# Side-chain swaps in a minibinder against a YhcH/YjgK/YiaL family protein

A phenylalanine in a surface loop, flanked in sequence by acidic residues, marks the site considered here. It belongs to a YhcH/YjgK/YiaL family protein from Bacillales, the target of an 82-residue minibinder. Every structure and outcome below was computed, and none rests on a measurement.

Target sequence: MILDKLTHLLESTVQPANIQRAVQFLAEEDFSSYELGKHIIDEEMFFFLSEYETNSVEDCFWESHQTYLDLHYILEGSEKVGYEQINRLTVKETYNEEKDAIFFTGEVHSTVSLNKGDVLVCFPQDGHMTGINTGNTVTKVRKVILKVKK

Starting binder: GVLVNQRFEIDEYSIVIRVDPDGSVYLNTNSDYSEENFTPELRELLDEIERRAEEARSSEDIEEIKELARELAEAVVESINQ

In the starting model, three binder strands lay across that phenylalanine, target F61, and two binder arginines paired with target D59 and E63. A binder loop made a separate contact at target E35 and L36. Each trial was compared with the baseline, meaning the best design up to that point.

## Trial 1: R7Y

Binder R7, in the first strand, lay against target D59 and formed a salt bridge with it. The R7Y variant was predicted to bind far less tightly than the baseline. It could not be placed reliably on the target, so its contacts were unknown. A neutral ring was probably a poor substitute for a flexible cation beside the aspartate.

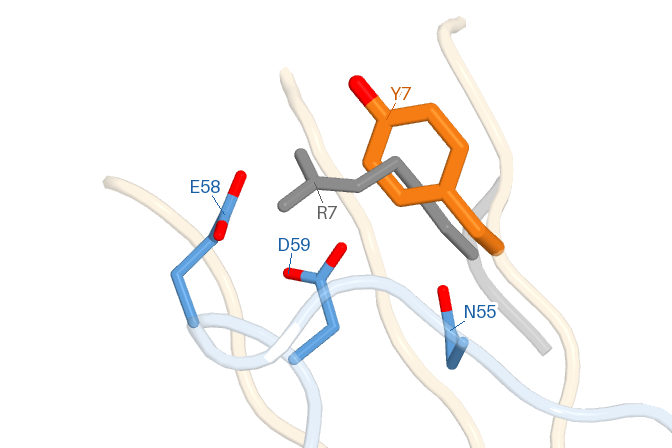
R7Y is shown with target N55, E58 and D59, with the old side chain gray, the new one orange and the target residues blue. In every panel, a dashed line is a polar contact in that particular model; the discussion ignores those that don't recur across predictions.

## Trial 2: N5L and R18I

Binder N5, in the first strand, hydrogen-bonded to target N55 and the D59 backbone and touched F61. Binder R18, in the second, contacted target F61 and F103 and paired with E63. With N5L and R18I introduced, predicted binding weakened greatly. No dependable arrangement of the complex emerged. Both swaps removed polar groups, but their effects could not be separated.

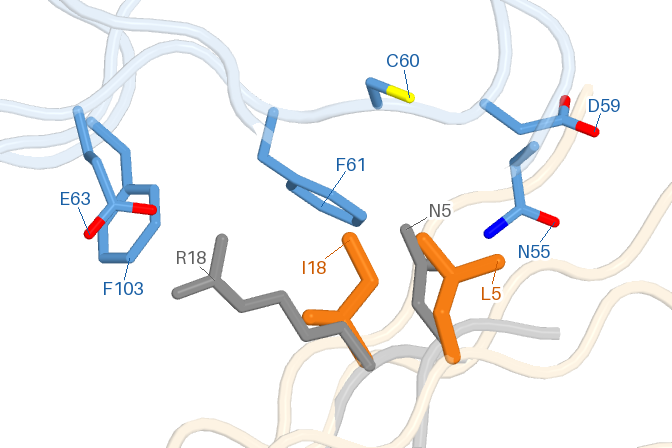
N5L and R18I are laid onto the earlier design's pose, beside target N55, D59, F61, E63 and F103.

## Trial 3: G1I

The binder's terminal G1 only grazed target F48, S50 and I145. G1I was predicted to reduce affinity relative to the baseline. The isoleucine rested on target F48 and I145, and its backbone hydrogen-bonded to E63. These apparently favorable contacts did not explain the decline.

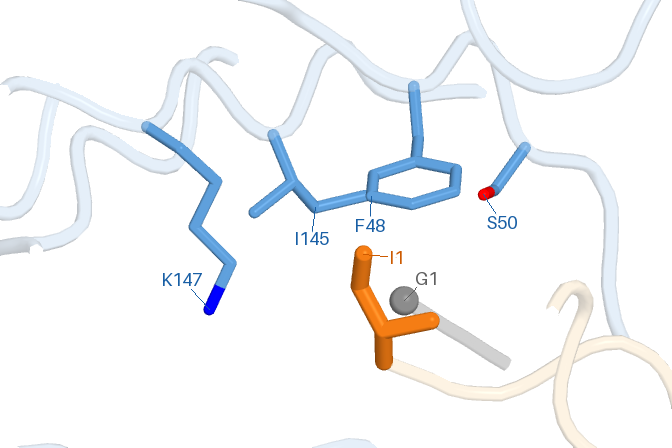
G1I appears with target F48, S50, I145 and K147.

## Trial 4: N28Q

Binder N28, in the third strand, touched target F61 and hydrogen-bonded to K92. The N28Q variant was expected to bind about as well as the baseline and was not adopted. Glutamine kept both interactions, suggesting that the position had room for a longer amide.

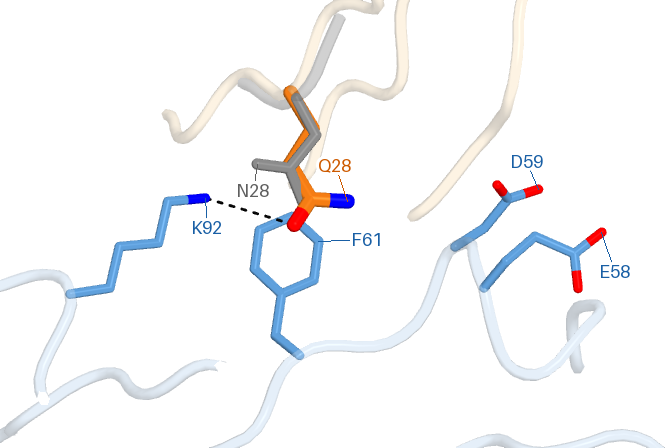
N28Q is drawn beside target E58, D59, F61 and K92.

## Trial 5: R57Y

Binder R57, in the loop between the helices, lay against target E35 and shared a backbone hydrogen bond with L36. With R57Y introduced, modelled binding weakened sharply. Tyrosine still touched target E35, but the bond to L36 disappeared, perhaps because the rigid ring displaced the loop. New contacts from binder V2 to target S50 and binder Y26 to target K99 did not compensate.

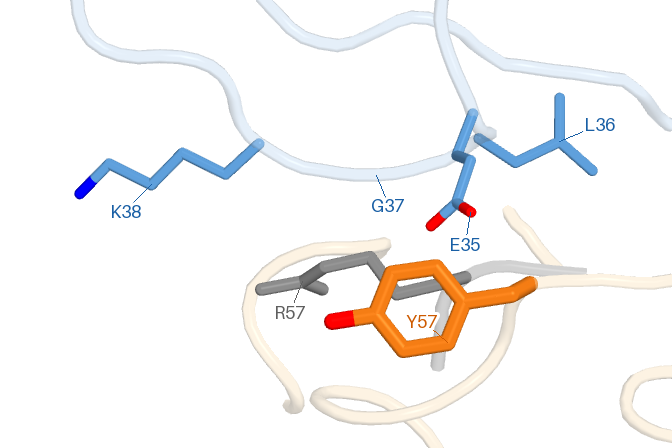
R57Y is shown with target E35, L36, G37 and K38.

## Trial 6: R18M

Binder R18 combined packing against target F61 and F103 with a salt bridge to E63. R18M was predicted to preserve affinity, and the baseline stood. Methionine lost the salt bridge but reached both rings, while binder G1, N5 and D22 gained contacts with target E63, N55 and F48, respectively. A long, flexible side chain apparently could serve here without a charge.

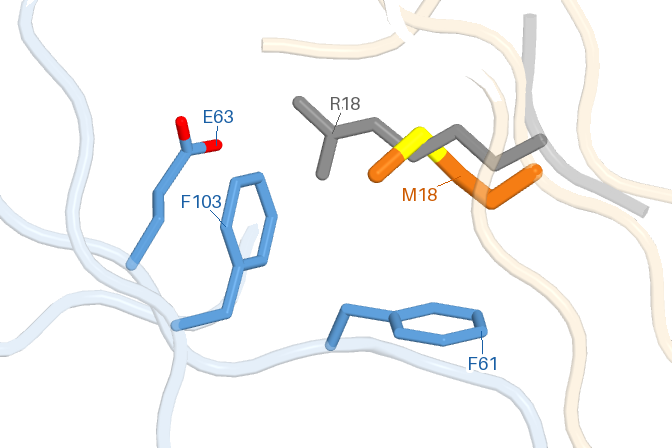
R18M appears among target F61, E63 and F103.

## Trial 7: A56G and S58P

Binder A56 and S58 flanked R57 and only brushed target L36, with A56 also near target G37. The variant carrying A56G and S58P was predicted to bind much less tightly than the baseline. Neither new residue held a target contact, and binder R57 lost its hold on target E35 and L36, although binder V2 and P21 gained contacts. Glycine loosens a backbone and proline restricts it, so either or both may have reshaped the loop.

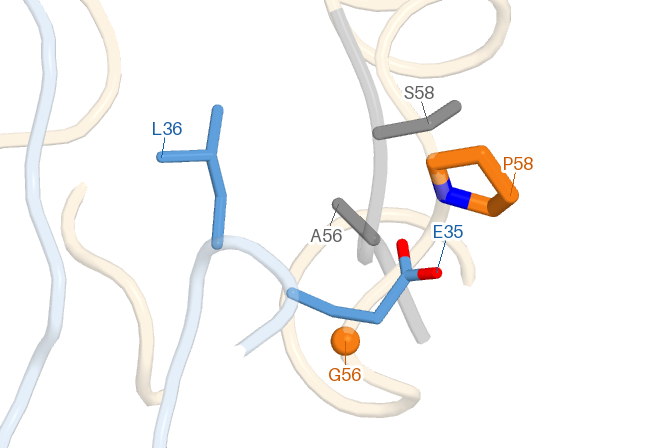
A56G and S58P are drawn with target E35 and L36.

## Trial 8: R57G

R57G removed the binder side chain that lay along target E35, next to the backbone bond with L36. With this swap, computed binding became far weaker. The bond to target L36 survived, but the E35 packing was lost, as was the bond from binder N5 to target D59. Binder V2 gained a bond to target S50. Backbone pairing alone thus seemed insufficient at position 57.

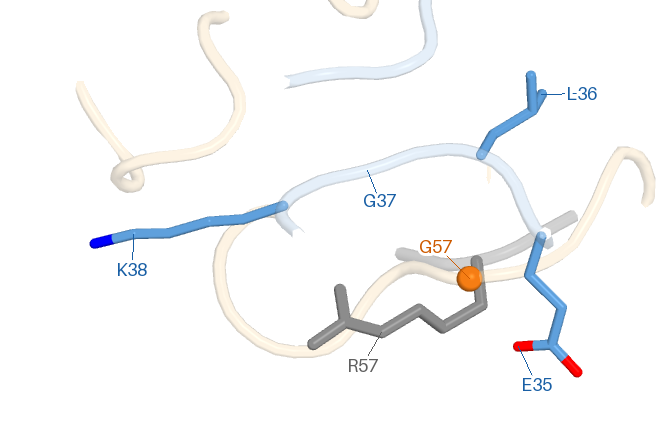
R57G is shown beside target E35, L36, G37 and K38.

## Trial 9: R18V

Binder R18 reached from the second strand to target F61, F103 and E63. R18V was predicted to reduce affinity greatly, leaving the starting design as the baseline. The variant yielded no trustworthy bound structure. Since methionine had been tolerated, valine's short, branched shape was a likelier cause than its lack of charge.

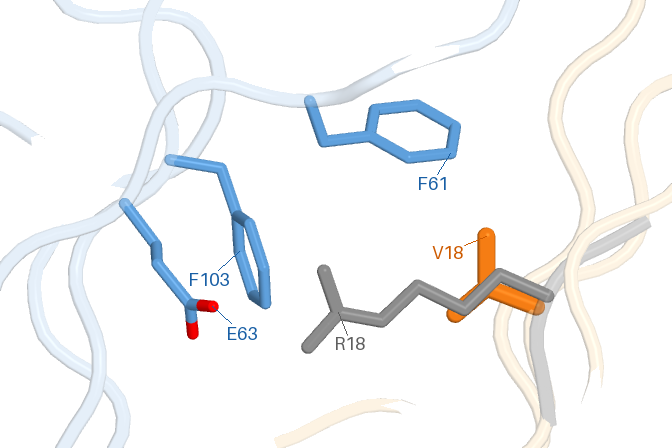
R18V appears with target F61, E63 and F103.

## Trial 10: V2Y

Binder V2, in the N-terminal loop, made only glancing contact with target S50 and Y52. The V2Y variant was predicted to bind more tightly and became the baseline. Tyrosine settled against target Y52 and G131 and hydrogen-bonded to the E53 backbone. Binder N5 gained packing with target N55, while binder I62 left target L36. The larger side chain plausibly engaged a surface that valine had scarcely reached.

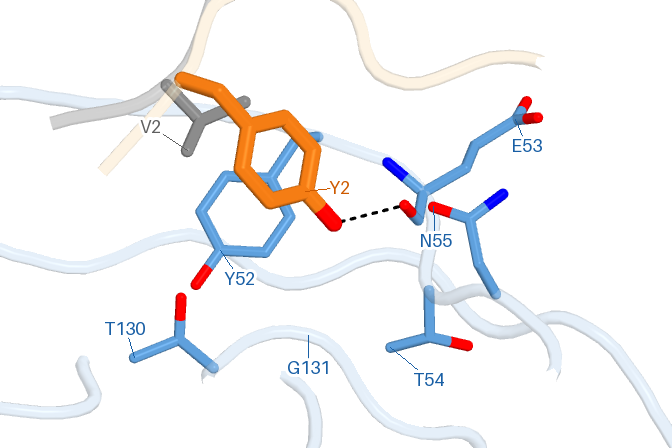
V2Y is drawn with target Y52, E53, N55 and G131.

## Trial 11: S24D and R57Y

Binder S24, in the third strand, touched target K99, while binder R57 engaged target E35 and L36. With S24D and R57Y introduced, predicted binding weakened. The aspartate touched target K99 without forming a salt bridge, and tyrosine again lacked the bond to L36. Binder Y26 gained contact with target K99, and binder Y2 lost target G131. Trial 5 made R57Y the likely cause, but the effect of S24D remained unknown.

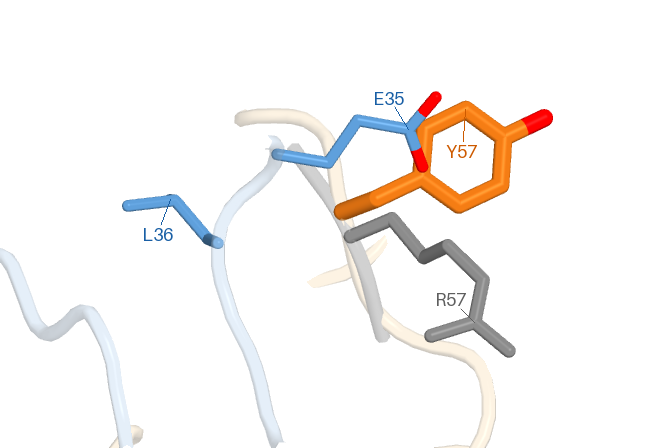
The R57Y swap is shown with target E35 and L36.

## Trial 12: R18E

In this baseline, binder R18 touched target F61 and paired with E63. The charge reversal R18E was predicted to reduce affinity. Glutamate kept the F61 contact but lost the salt bridge, and the binder's own E35 came near the like-charged target E93. Binder Y2 and N5 lost some packing, although G1 bonded to target T130. An acid probably suited this acidic neighborhood less well than neutral methionine had.

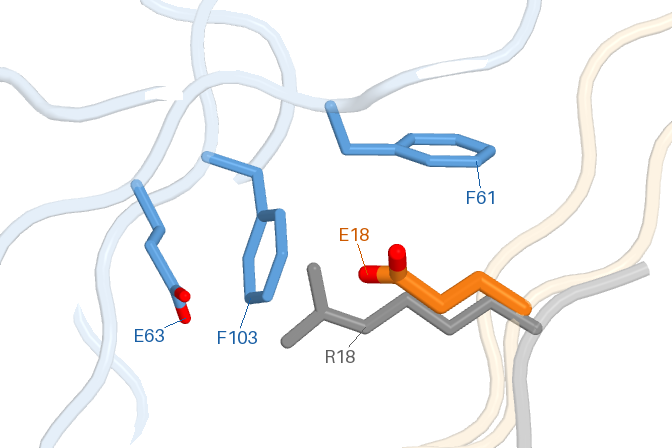
R18E appears beside target F61, E63 and F103.

## Trial 13: L3S

Binder L3, in the first strand, only skimmed target E51 and Y52. The L3S variant was expected to bind more tightly than the baseline, and the swap was carried forward with V2Y. Serine made equally little contact, but the backbone of binder G1 gained a hydrogen bond to target T130. The benefit may have been indirect, with a small polar residue letting the terminus settle.

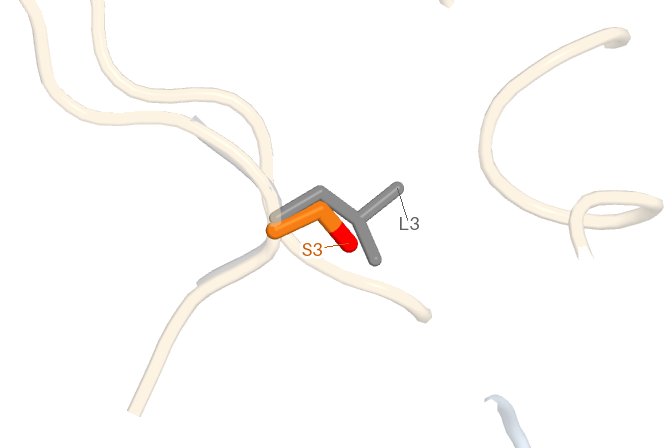
L3S is shown with no target residue close enough to be drawn.

## Trial 14: Y26L and V76I

Binder Y26, in the third strand, rested on target F61 and F103, whereas binder V76, in the second helix, had no lasting target contact. With Y26L and V76I introduced, modelled binding improved, and both joined the baseline. Leucine retained contact with both rings, and I76 stayed out of the interface. Binder L27 gained a backbone hydrogen bond to target K92, and binder E54 a salt bridge to target K99. Leucine may have allowed a closer approach, or isoleucine may have steadied the fold, but neither was tested alone.

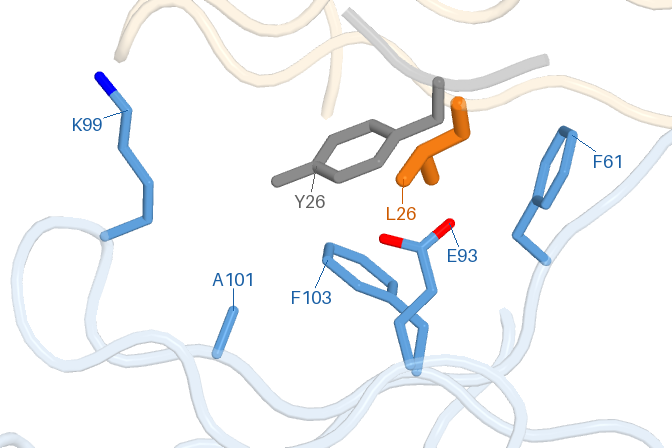
Y26L is drawn with target F61, E93, K99 and F103.

## Trial 15: R57K

Binder R57 still lay along target E35, with its backbone bonded to L36. R57K was predicted to preserve affinity, and arginine was retained. Lysine reproduced both contacts, probably because it too is long, flexible and positively charged, a natural match for a nearby glutamate.

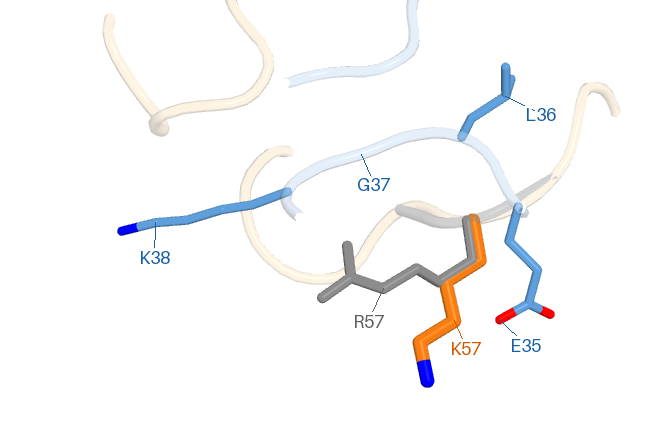
R57K appears with target E35, L36, G37 and K38.

## Trial 16: Y2I

Binder Y2 now contacted target Y52 and G131 and hydrogen-bonded to N55 and the E53 backbone. The Y2I variant was predicted to bind about as well as the baseline, which stayed unchanged. Isoleucine kept only the contact with target Y52, and binder G1 lost its bond to target T130. Sufficient bulk against Y52, which valine had lacked, therefore seemed more important than the hydrogen bonds.

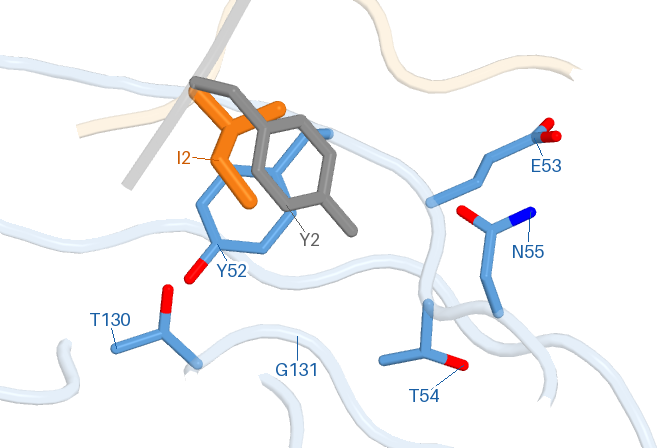
Y2I is shown beside target Y52, E53, N55 and G131.

## Trial 17: R57A

R57A left only a methyl side chain where binder R57 had met target E35 and L36. With this swap, computed binding weakened greatly. Alanine merely brushed target L36, and the links from binder G1, L27 and E54 to target T130, K92 and K99 also vanished. Losing the loop's anchor may have shifted the whole binder.

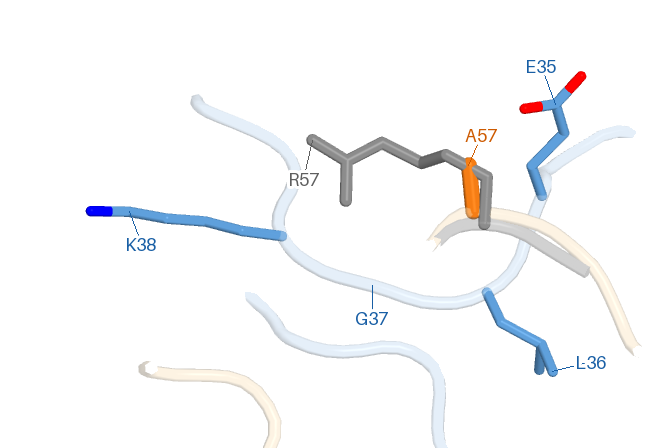
R57A is drawn with target E35, L36, G37 and K38.

## Trial 18: R18K and S59Y

Binder R18 engaged target F61 and E63, while binder S59, at the start of the second helix, grazed target L36. Together, R18K and S59Y were predicted to reduce affinity sharply. Lysine touched target F61 without bridging to E63, and tyrosine hydrogen-bonded to target E51. Binder D20 approached the like-charged target E63, and the binder's first three residues traded hydrogen bonds for packing. Repulsion and a shifted pose were plausible causes, though neither swap could be blamed alone.

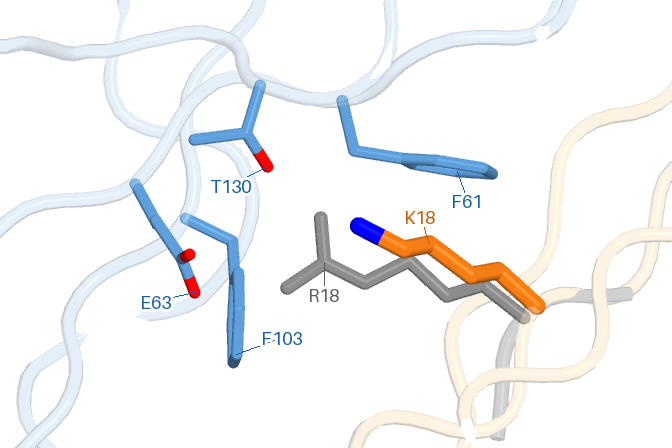
R18K appears with target F61, E63, F103 and T130.

## The final design

The best design came from trial 14 and carried V2Y, L3S, Y26L and V76I. Its predicted binding was far better than that of the start, and its interface was modelled with confidence.

Final binder: GYSVNQRFEIDEYSIVIRVDPDGSVLLNTNSDYSEENFTPELRELLDEIERRAEEARSSEDIEEIKELARELAEAIVESINQ

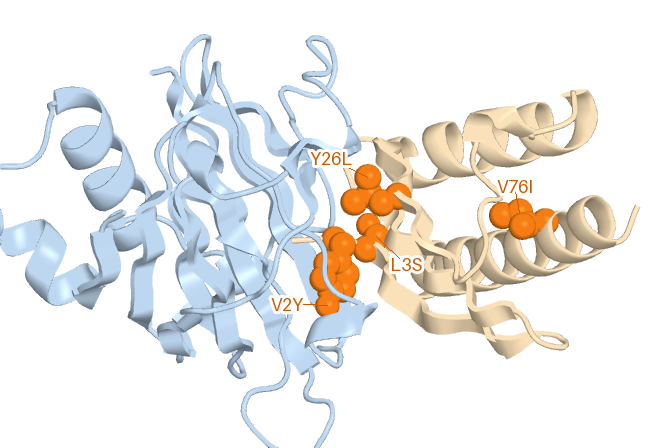
The whole final complex is shown with the target pale blue, the binder pale orange and the side chains that differ from the start as orange spheres.

## What this target wants from a binder

The predictions favored a sheet covering target F61, with binder V16, R18, L26 and N28 around the ring and N5 and R7 holding target D59. Binder position 18 did best with a long, flexible arginine or methionine. Position 28 accepted either amide, and position 26 accommodated leucine or tyrosine against target F61 and F103.

Beyond the sheet, the models favored arginine or lysine at binder position 57, lying along target E35 with the backbone bonded to L36. At the binder's N-terminus they preferred tyrosine or isoleucine at position 2, against target Y52, and serine over leucine at position 3.

The predictions argued against isoleucine at binder position 1, tyrosine at 7, valine or glutamate at 18, and glycine, alanine or tyrosine at 57. They also disfavored N5L with R18I, A56G with S58P, and R18K with S59Y, although these swaps were judged only as pairs.